Biochemist: Which surface does this 66-residue minibinder cover on its target, a phage gp6-like head-tail connector protein?

The target sequence is: MFLLDEKLLEDFKSRMRIFHAADDDNLKNILESSKVAVKRWCGTDNVSNPEIRELVIERSRYVYNDSLEFFNENFQSELMAVSLSHYDEGDD

The starting binder is: SEKEDERALREVVEELEEKIEKGEADLEIIIRAFRKLMKKLRKKKAKRLVRKAAREADRLLKKLYQ

Here is the predicted structure of the unmutated complex.
Amino acid sequence: MFLLDEKLLEDFKSRMRIFHAADDDNLKNILESSKVAVKRWCGTDNVSNPEIRELVIERSRYVYNDSLEFFNENFQSELMAVSLSHYDEGDD
Amino acid sequence: SEKEDERALREVVEELEEKIEKGEADLEIIIRAFRKLMKKLRKKKAKRLVRKAAREADRLLKKLYQ
């Protein structure tokens, strides 16, 4: 398991105040789906970048709270700004 | 040339604006178009056009979600 991915899970759990491990597999799946989506929009899923990390965590929070349908509109400006700042990454 | 690049920017904006008015655009379509355009403009170091493209992208987002 990559160490950065373990820290991402712990940061996500901390944000949501989840202190047990019973749901970890589900949370990991949510995080992976968010990394895929952010990579598609912004060209990278490198979570060592704070802007990318925040988008991944916030999308995952919306998924966890059954609110995903509101994410794109609520984060439209951030998605565009981050996406344009990473124009050299990803396939377009 | 800068004139060719400015024309390319104008054409992208016009096409996206038409798609938005027809209900044929979403966030991903606009992002992909501007990412492609910005890649070209930044490679050519066209700073003025990079700034103009960023302003146009913001305007089109507001139109999409009005």

Structural biologist: It covers the target's helical stretch from N72 to H86, the tail that follows, and a neighbouring patch at R40 and W41. Binder helices 2 and 3 surround target M80 with nonpolar side chains, while binder E28 and R35 form salt bridges with target R40 and D92, respectively. All the structures and binding outcomes here are computed rather than measured.

Biochemist: What do L27M, F34T and K36E together do to binding?

Structural biologist: Predicted binding becomes much weaker. Originally, binder L27 rests against target N72, while F34 and K36 only graze target L84 and D92. The variant cannot be placed reliably on the target, and no single change can be blamed. The starting sequence remains the working design.

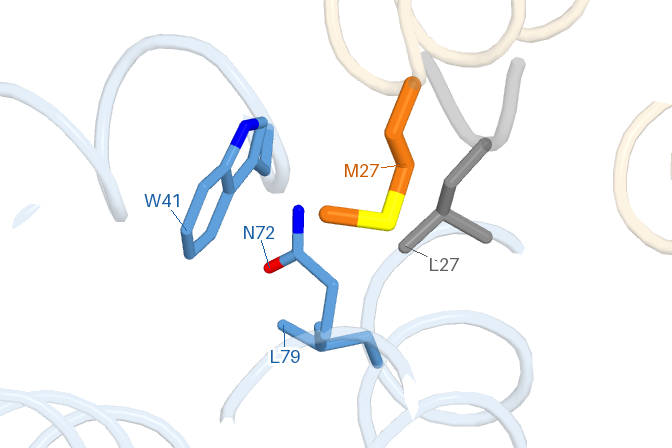
L27M is shown near target W41, N72 and L79, with the old side chain gray, the new one orange and target residues blue. The close-ups each come from a single predicted structure, whose polar contacts are dashed; the description keeps to bonds found in a majority of the models.

Biochemist: Should I expect F34H to boost binding?

Structural biologist: No, expect a decline. The phenylalanine only brushes target L84, yet histidine leaves the binding arrangement uncertain. A more polar ring may suit these nonpolar surroundings poorly, so F34 stays.

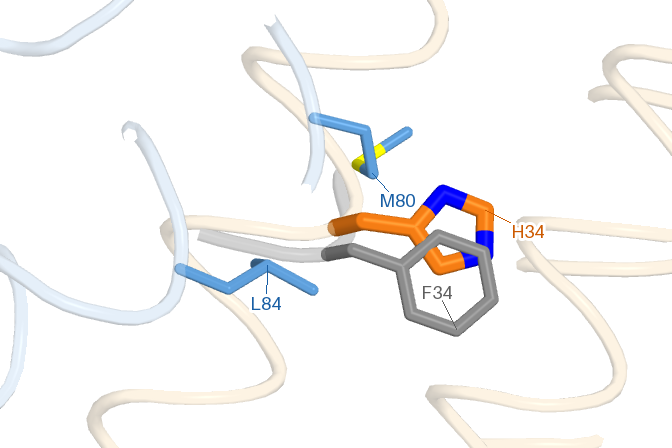
F34H is shown with target M80 and L84.

Biochemist: How would you rate A33S?

Structural biologist: Most likely beneficial, by the prediction. Neither residue at this helix 2 position keeps a target contact, so the effect seems indirect. Binder L27, I31 and F34 gain packing against target Q76, L79 and L84, respectively, while binder M38, R42 and A57 lose theirs against target L84, Y87 and M80. This becomes the working design.

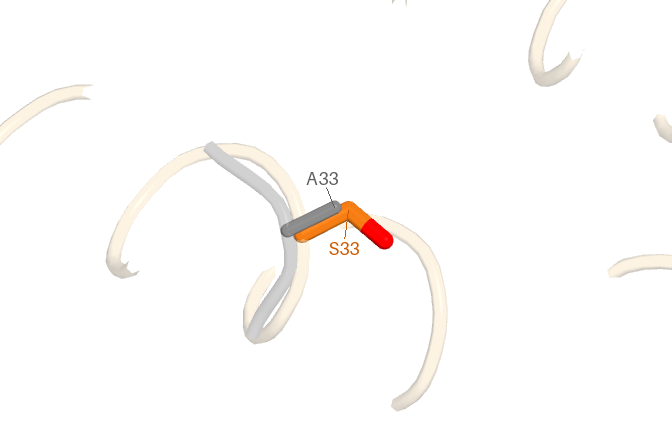
A33S is shown, with no target residue close enough to draw.

Biochemist: Will E28L, R35K and M38Q let the binder engage more strongly?

Structural biologist: No, far less strongly in the model. Binder E28 pairs with target R40, and M38 lies against target Y87. Binder R35 hydrogen-bonds to the target backbone at C42, S83, H86 and E89, a network that lysine probably cannot reproduce without arginine's branched head. The variant has no dependable placement to test that idea against, and it is dropped.

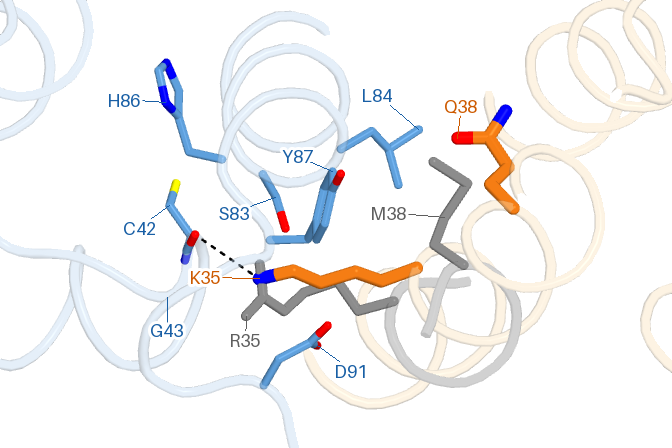
R35K and M38Q are shown with target residues including C42, S83, H86 and Y87.

Biochemist: Is binding preserved, improved or reduced following A54I?

Structural biologist: Greatly reduced, the prediction says. A54, on binder helix 3, sits against target M80, and with isoleucine no convincing complex emerges. Branching close to the backbone may be hard to accommodate here. The working design keeps alanine.

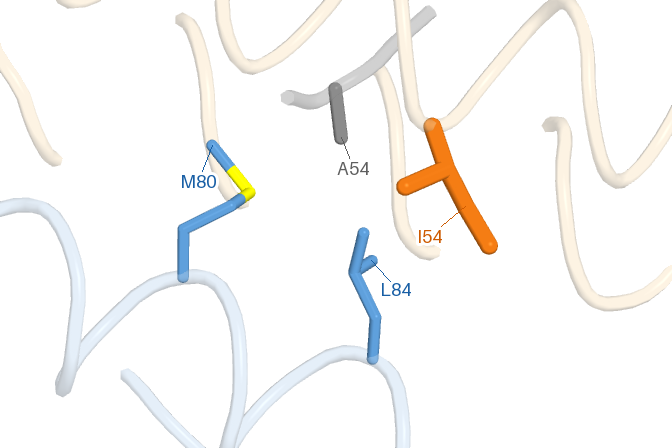
A54I is shown with target M80 and L84.

Biochemist: Does D58K weaken or strengthen the association?

Structural biologist: It weakens the predicted association. From helix 3, binder D58 hydrogen-bonds to target Q76 and S77, whereas lysine finds no lasting partner. The packing shifts that came with A33S also reverse. A short hydrogen-bond acceptor seems to suit this polar spot, and D58 stays.

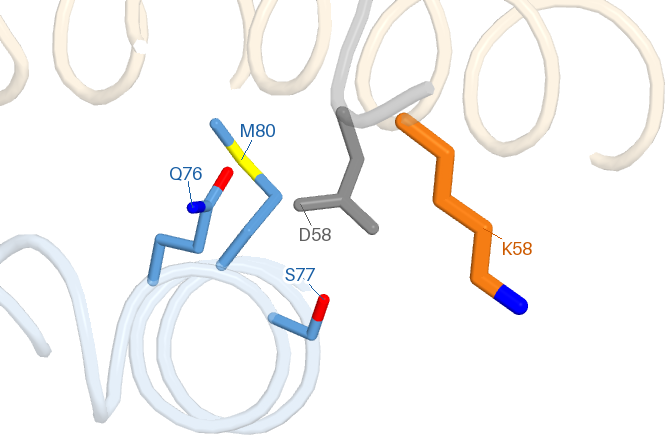
D58K is shown with target Q76, S77 and M80.

Biochemist: What consequence do I30L and I31L have?

Structural biologist: Predicted binding becomes stronger. Both helix 2 positions still touch target M80, and position 31 trades target L79 for W41. Leucine branches farther from the backbone and may fit better, even though binder R35 loses its packing with target S83 and its salt bridge to D92. Both changes enter the working design, sharing the credit.

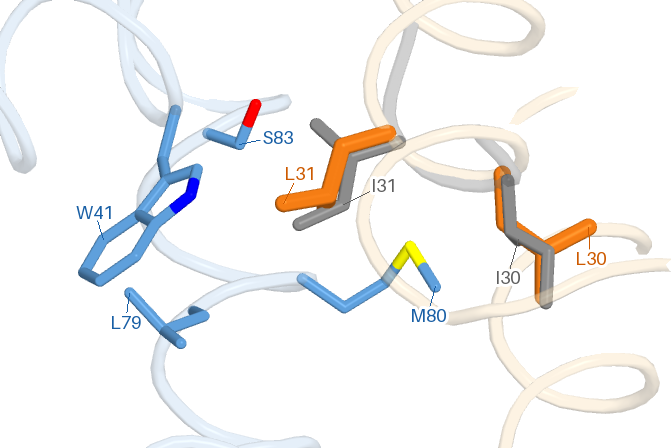
I30L and I31L are shown with target W41, L79, M80 and S83.

Biochemist: Should I expect a boost from E28I with R51H?

Structural biologist: No, expect a steep decline. Isoleucine still touches target R40 and W41, but lacks glutamate's salt bridge and hydrogen bond to them. Likewise, histidine on helix 3 stays against target L84 without arginine's bond to its backbone. Binder R35 also loses backbone bonds to target S83 and H86. Packing apparently cannot replace these polar links, and neither change is kept.

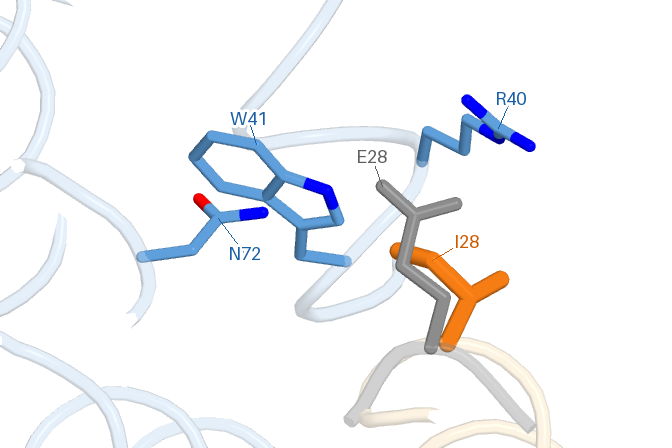
E28I is shown with target R40, W41 and N72.

Biochemist: How do you rate M38W with Y65K?

Structural biologist: Very harmful to predicted binding. Tryptophan keeps the contact with target Y87 and adds a hydrogen bond to D88, but binder K39 and K47 lose their hold on Y87. At the end of helix 3, tyrosine's packing against target E73 gives way to a glancing touch from lysine. Either loss could outweigh the new bond, so the pair is discarded.

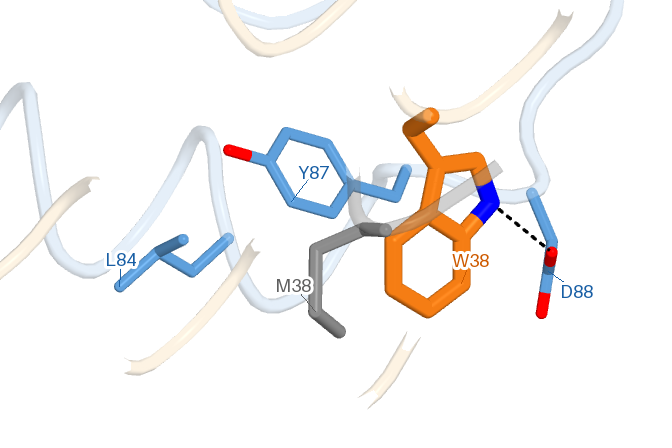
M38W is shown with target L84, Y87 and D88.

Biochemist: Will S33A and V50K make the binder engage more strongly?

Structural biologist: Yes, more strongly, as modelled. Position 33 returns to alanine, still without a steady partner. On helix 3, lysine reaches a hydrogen bond with target Y87 where valine makes no lasting contact, although binder K47 gives up its own bond to that residue. Binder A57 and L61 gain packing against target M80 as L30 loses it. Lysine's reach plausibly helps, and both changes carry forward.

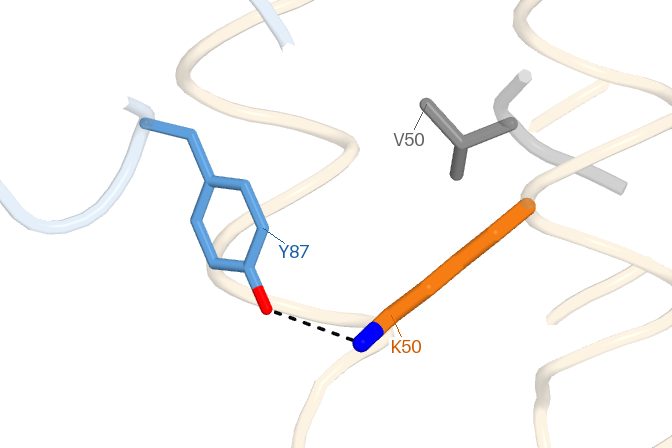
V50K is shown with target Y87, with the old binder laid onto the new pose.

Biochemist: Is binding preserved, improved or reduced with R32E and Y65F?

Structural biologist: Sharply reduced in the prediction. Phenylalanine retains tyrosine's contacts with target E73 and Q76 and adds N72, while position 32 has no stable target contact either way. However, binder R35 loses its backbone bonds to target C42, S83 and H86. A glutamate one turn away might divert that arginine, though the changes are not separated. Both are dropped.

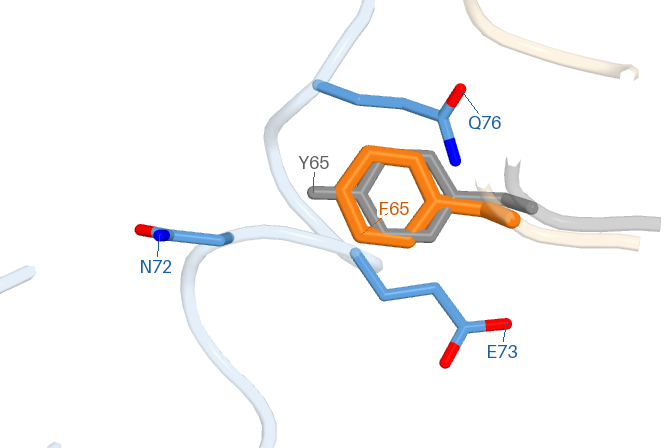
Y65F is shown with target N72, E73 and Q76.

Biochemist: Do L27G and K50V weaken or strengthen the association?

Structural biologist: They are predicted to weaken it greatly. They remove the binder side chains that touch target N72 and hydrogen-bond to Y87, and the variant has no trustworthy placement. Glycine may also loosen helix 2. The working design stands.

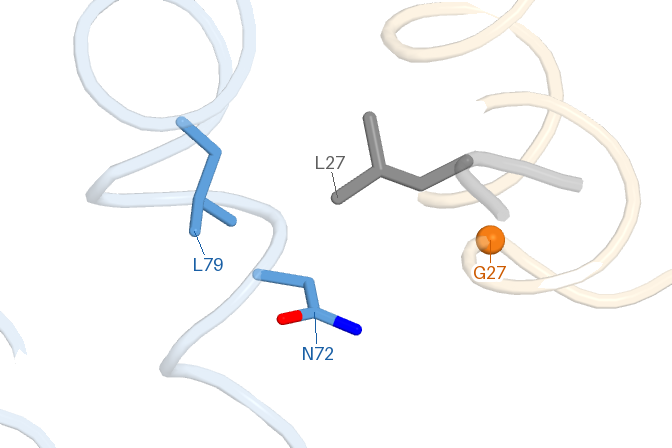
L27G is shown with target N72 and L79.

Biochemist: What happens to binding with L30V and L31Q?

Structural biologist: It is computed to become much weaker. Valine sits against target M80, which L30 now only skims. Glutamine keeps leucine's contacts with target W41 and M80, and adds hydrogen bonds to the W41 backbone and S83. Burying an amide may cost more than those bonds repay, and binder E28, F34 and L61 each lose some packing. Both leucines stay.

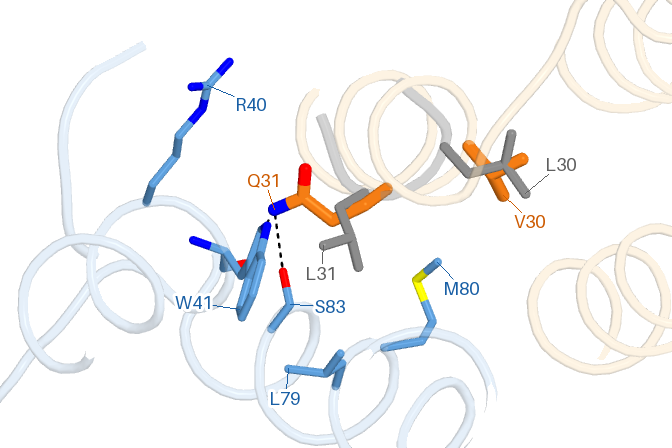
L30V and L31Q are shown with target R40, W41, L79, M80 and S83.

Biochemist: Is A57L likely to boost binding?

Structural biologist: No, expect a large decline. Alanine on helix 3 touches target M80, and leucine reaches L84 as well. But binder L31 and F34 come off M80, and R35 swaps its backbone bond from target C42 to W41. The extra bulk seems to displace helix 2, so A57 remains.

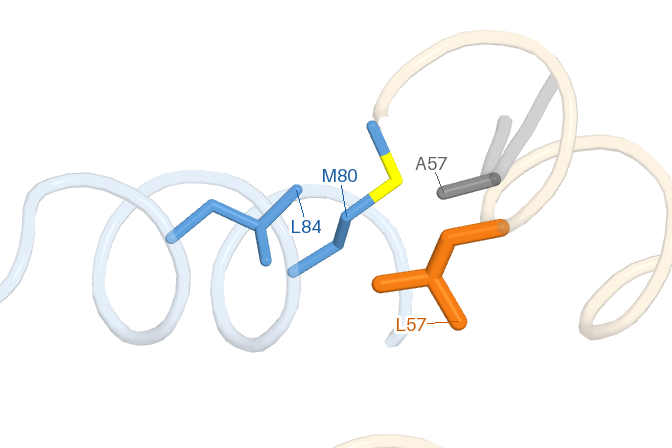
A57L is shown with target M80 and L84.

Biochemist: How would you rate K44G, A54K and L61A?

Structural biologist: Most likely beneficial, according to the model. Binder position 44 lies in a loop, with no steady target contact before or after. Lysine 54 settles against target L84, which alanine only grazes, while shortening L61 gives up most contact with target Q76 and M80. Binder F34 shifts from target M80 to L84, and D58 gains a hydrogen bond to target S77. Unbranched, flexible lysine may fit where isoleucine does not, but the background differs and no change is isolated. All three join the working design.

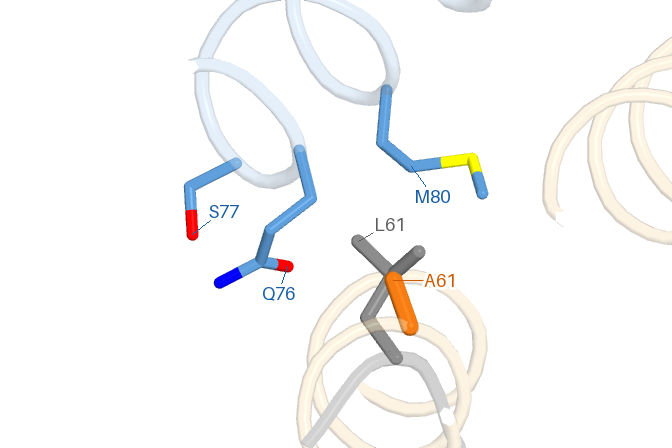
L61A is shown with target Q76, S77 and M80.

Biochemist: Will L27Q, L31F and R35S give stronger engagement?

Structural biologist: No, much weaker engagement is predicted. Binder L27 lies against target N72, Q76 and L79, L31 against target W41 and M80, and R35 bonds to the target backbone. With polarity, bulk and reach all altered along helix 2, the model finds no reliable complex. None of these changes is kept.

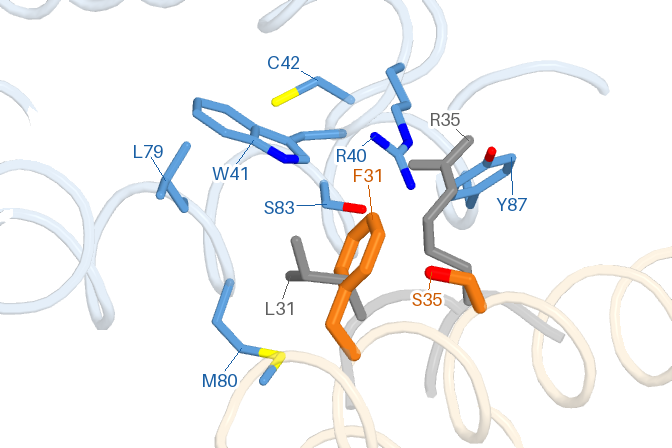
L31F and R35S are shown with target residues including W41, C42, M80 and S83.

Biochemist: Do L31H and R35Y preserve, improve or reduce binding?

Structural biologist: They reduce predicted binding severely. Again the binder's position is unresolved. Histidine may be a poor substitute for leucine beside target W41 and M80, and tyrosine is unlikely to reproduce arginine's spread of backbone bonds. The working design is unchanged.

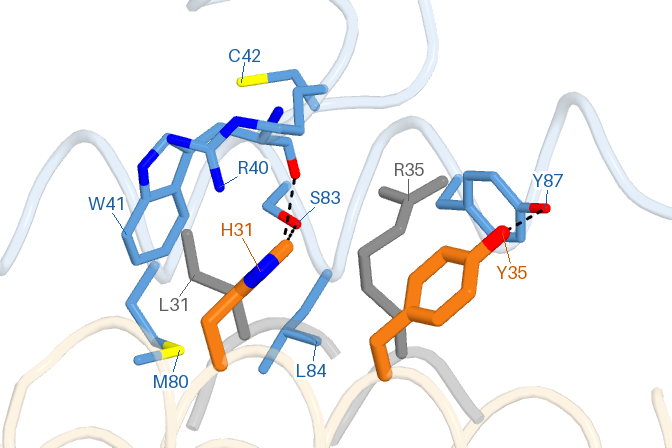
L31H and R35Y are shown with target residues including W41, C42, M80 and Y87.

Biochemist: Does R42Y with Y65T weaken or strengthen the association?

Structural biologist: It weakens the modelled association greatly. Binder position 42, on helix 2, touches target Y87 with either side chain. Threonine 65 keeps target E73 but loses N72 and Q76, and binder K54 comes off target L84. Losing the broad ring at 65 is a plausible cause, though not an isolated one. The pair is set aside.

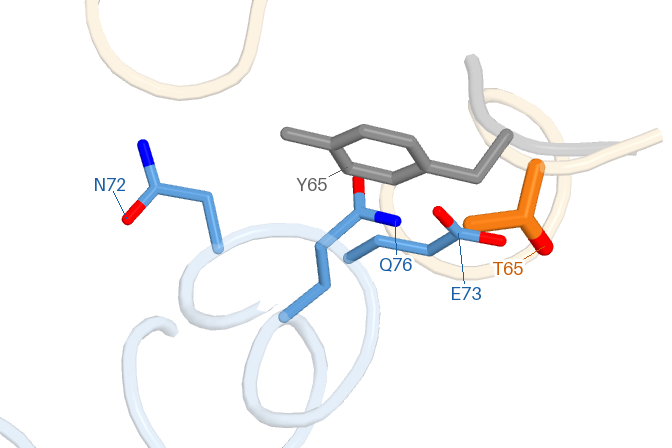
Y65T is shown with target N72, E73 and Q76.

Biochemist: What consequence do K39S and R42V have?

Structural biologist: Predicted binding becomes weaker. Binder K39 and R42 both lie against target Y87, and K39 forms a salt bridge with target D92. Serine scarcely reaches Y87, valine holds no contact, and binder R35 loses its backbone bond to target E89. The replacements seem too short for the target's tail, and neither is kept.

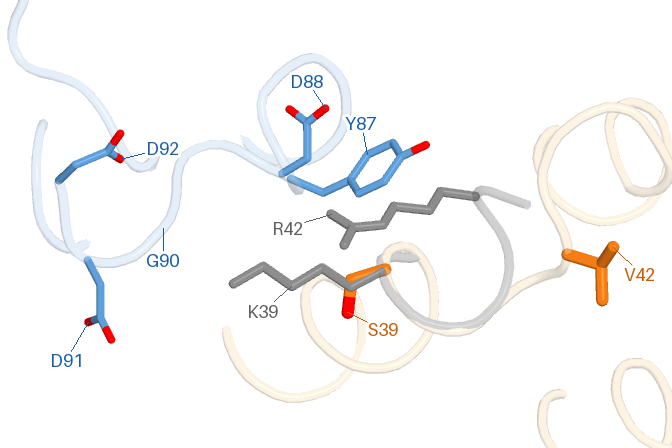
K39S and R42V are shown with target Y87, D88, G90, D91 and D92.

Biochemist: Which design comes out best overall?

Structural biologist: The one carrying I30L, I31L, K44G, V50K, A54K and L61A. It is predicted to bind far better than the start, with a confidently modelled interface.

Its sequence is: SEKEDERALREVVEELEEKIEKGEADLEILLRAFRKLMKKLRKGKAKRLKRKAKREADRLAKKLYQ

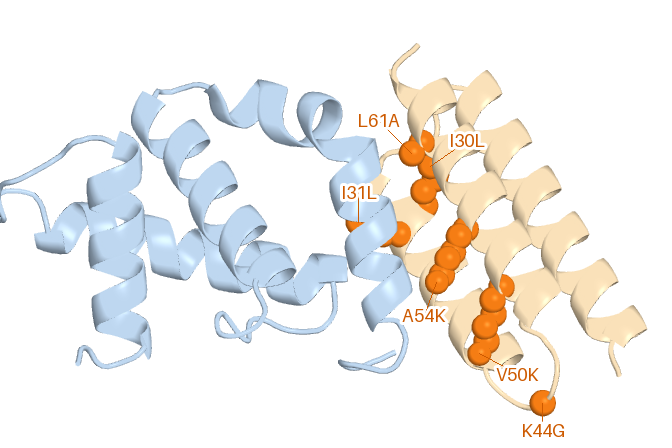
The whole final complex is shown with the target pale blue, the binder pale orange and side chains that differ from the start as orange spheres.

Biochemist: So what does this target want from a binder?

Structural biologist: The predictions favor a closely fitted nonpolar centre: binder L27 against target L79 and its neighbours, L31 against target W41 and M80, F34 against target L84, and a small A57 beside target M80. Around it they favor specific polar links, with binder E28 pairing with target R40, D58 bonding to target S77, and R35 bonding to the target backbone. Long side chains at binder 38, 39, 42 and 50 reach target Y87, binder K54 meets target L84, and binder Y65 covers target N72, E73 and Q76.

Single changes argue against histidine at binder 34, isoleucine at 54, leucine at 57 and lysine at 58. Combined changes argue, less directly, against replacing binder E28, R35 or Y65, making 31 polar, or shortening 39 and 42. Above all, the predictions favor keeping the existing packing and polar links together, since an added hydrogen bond or a larger side chain can still leave a design worse off.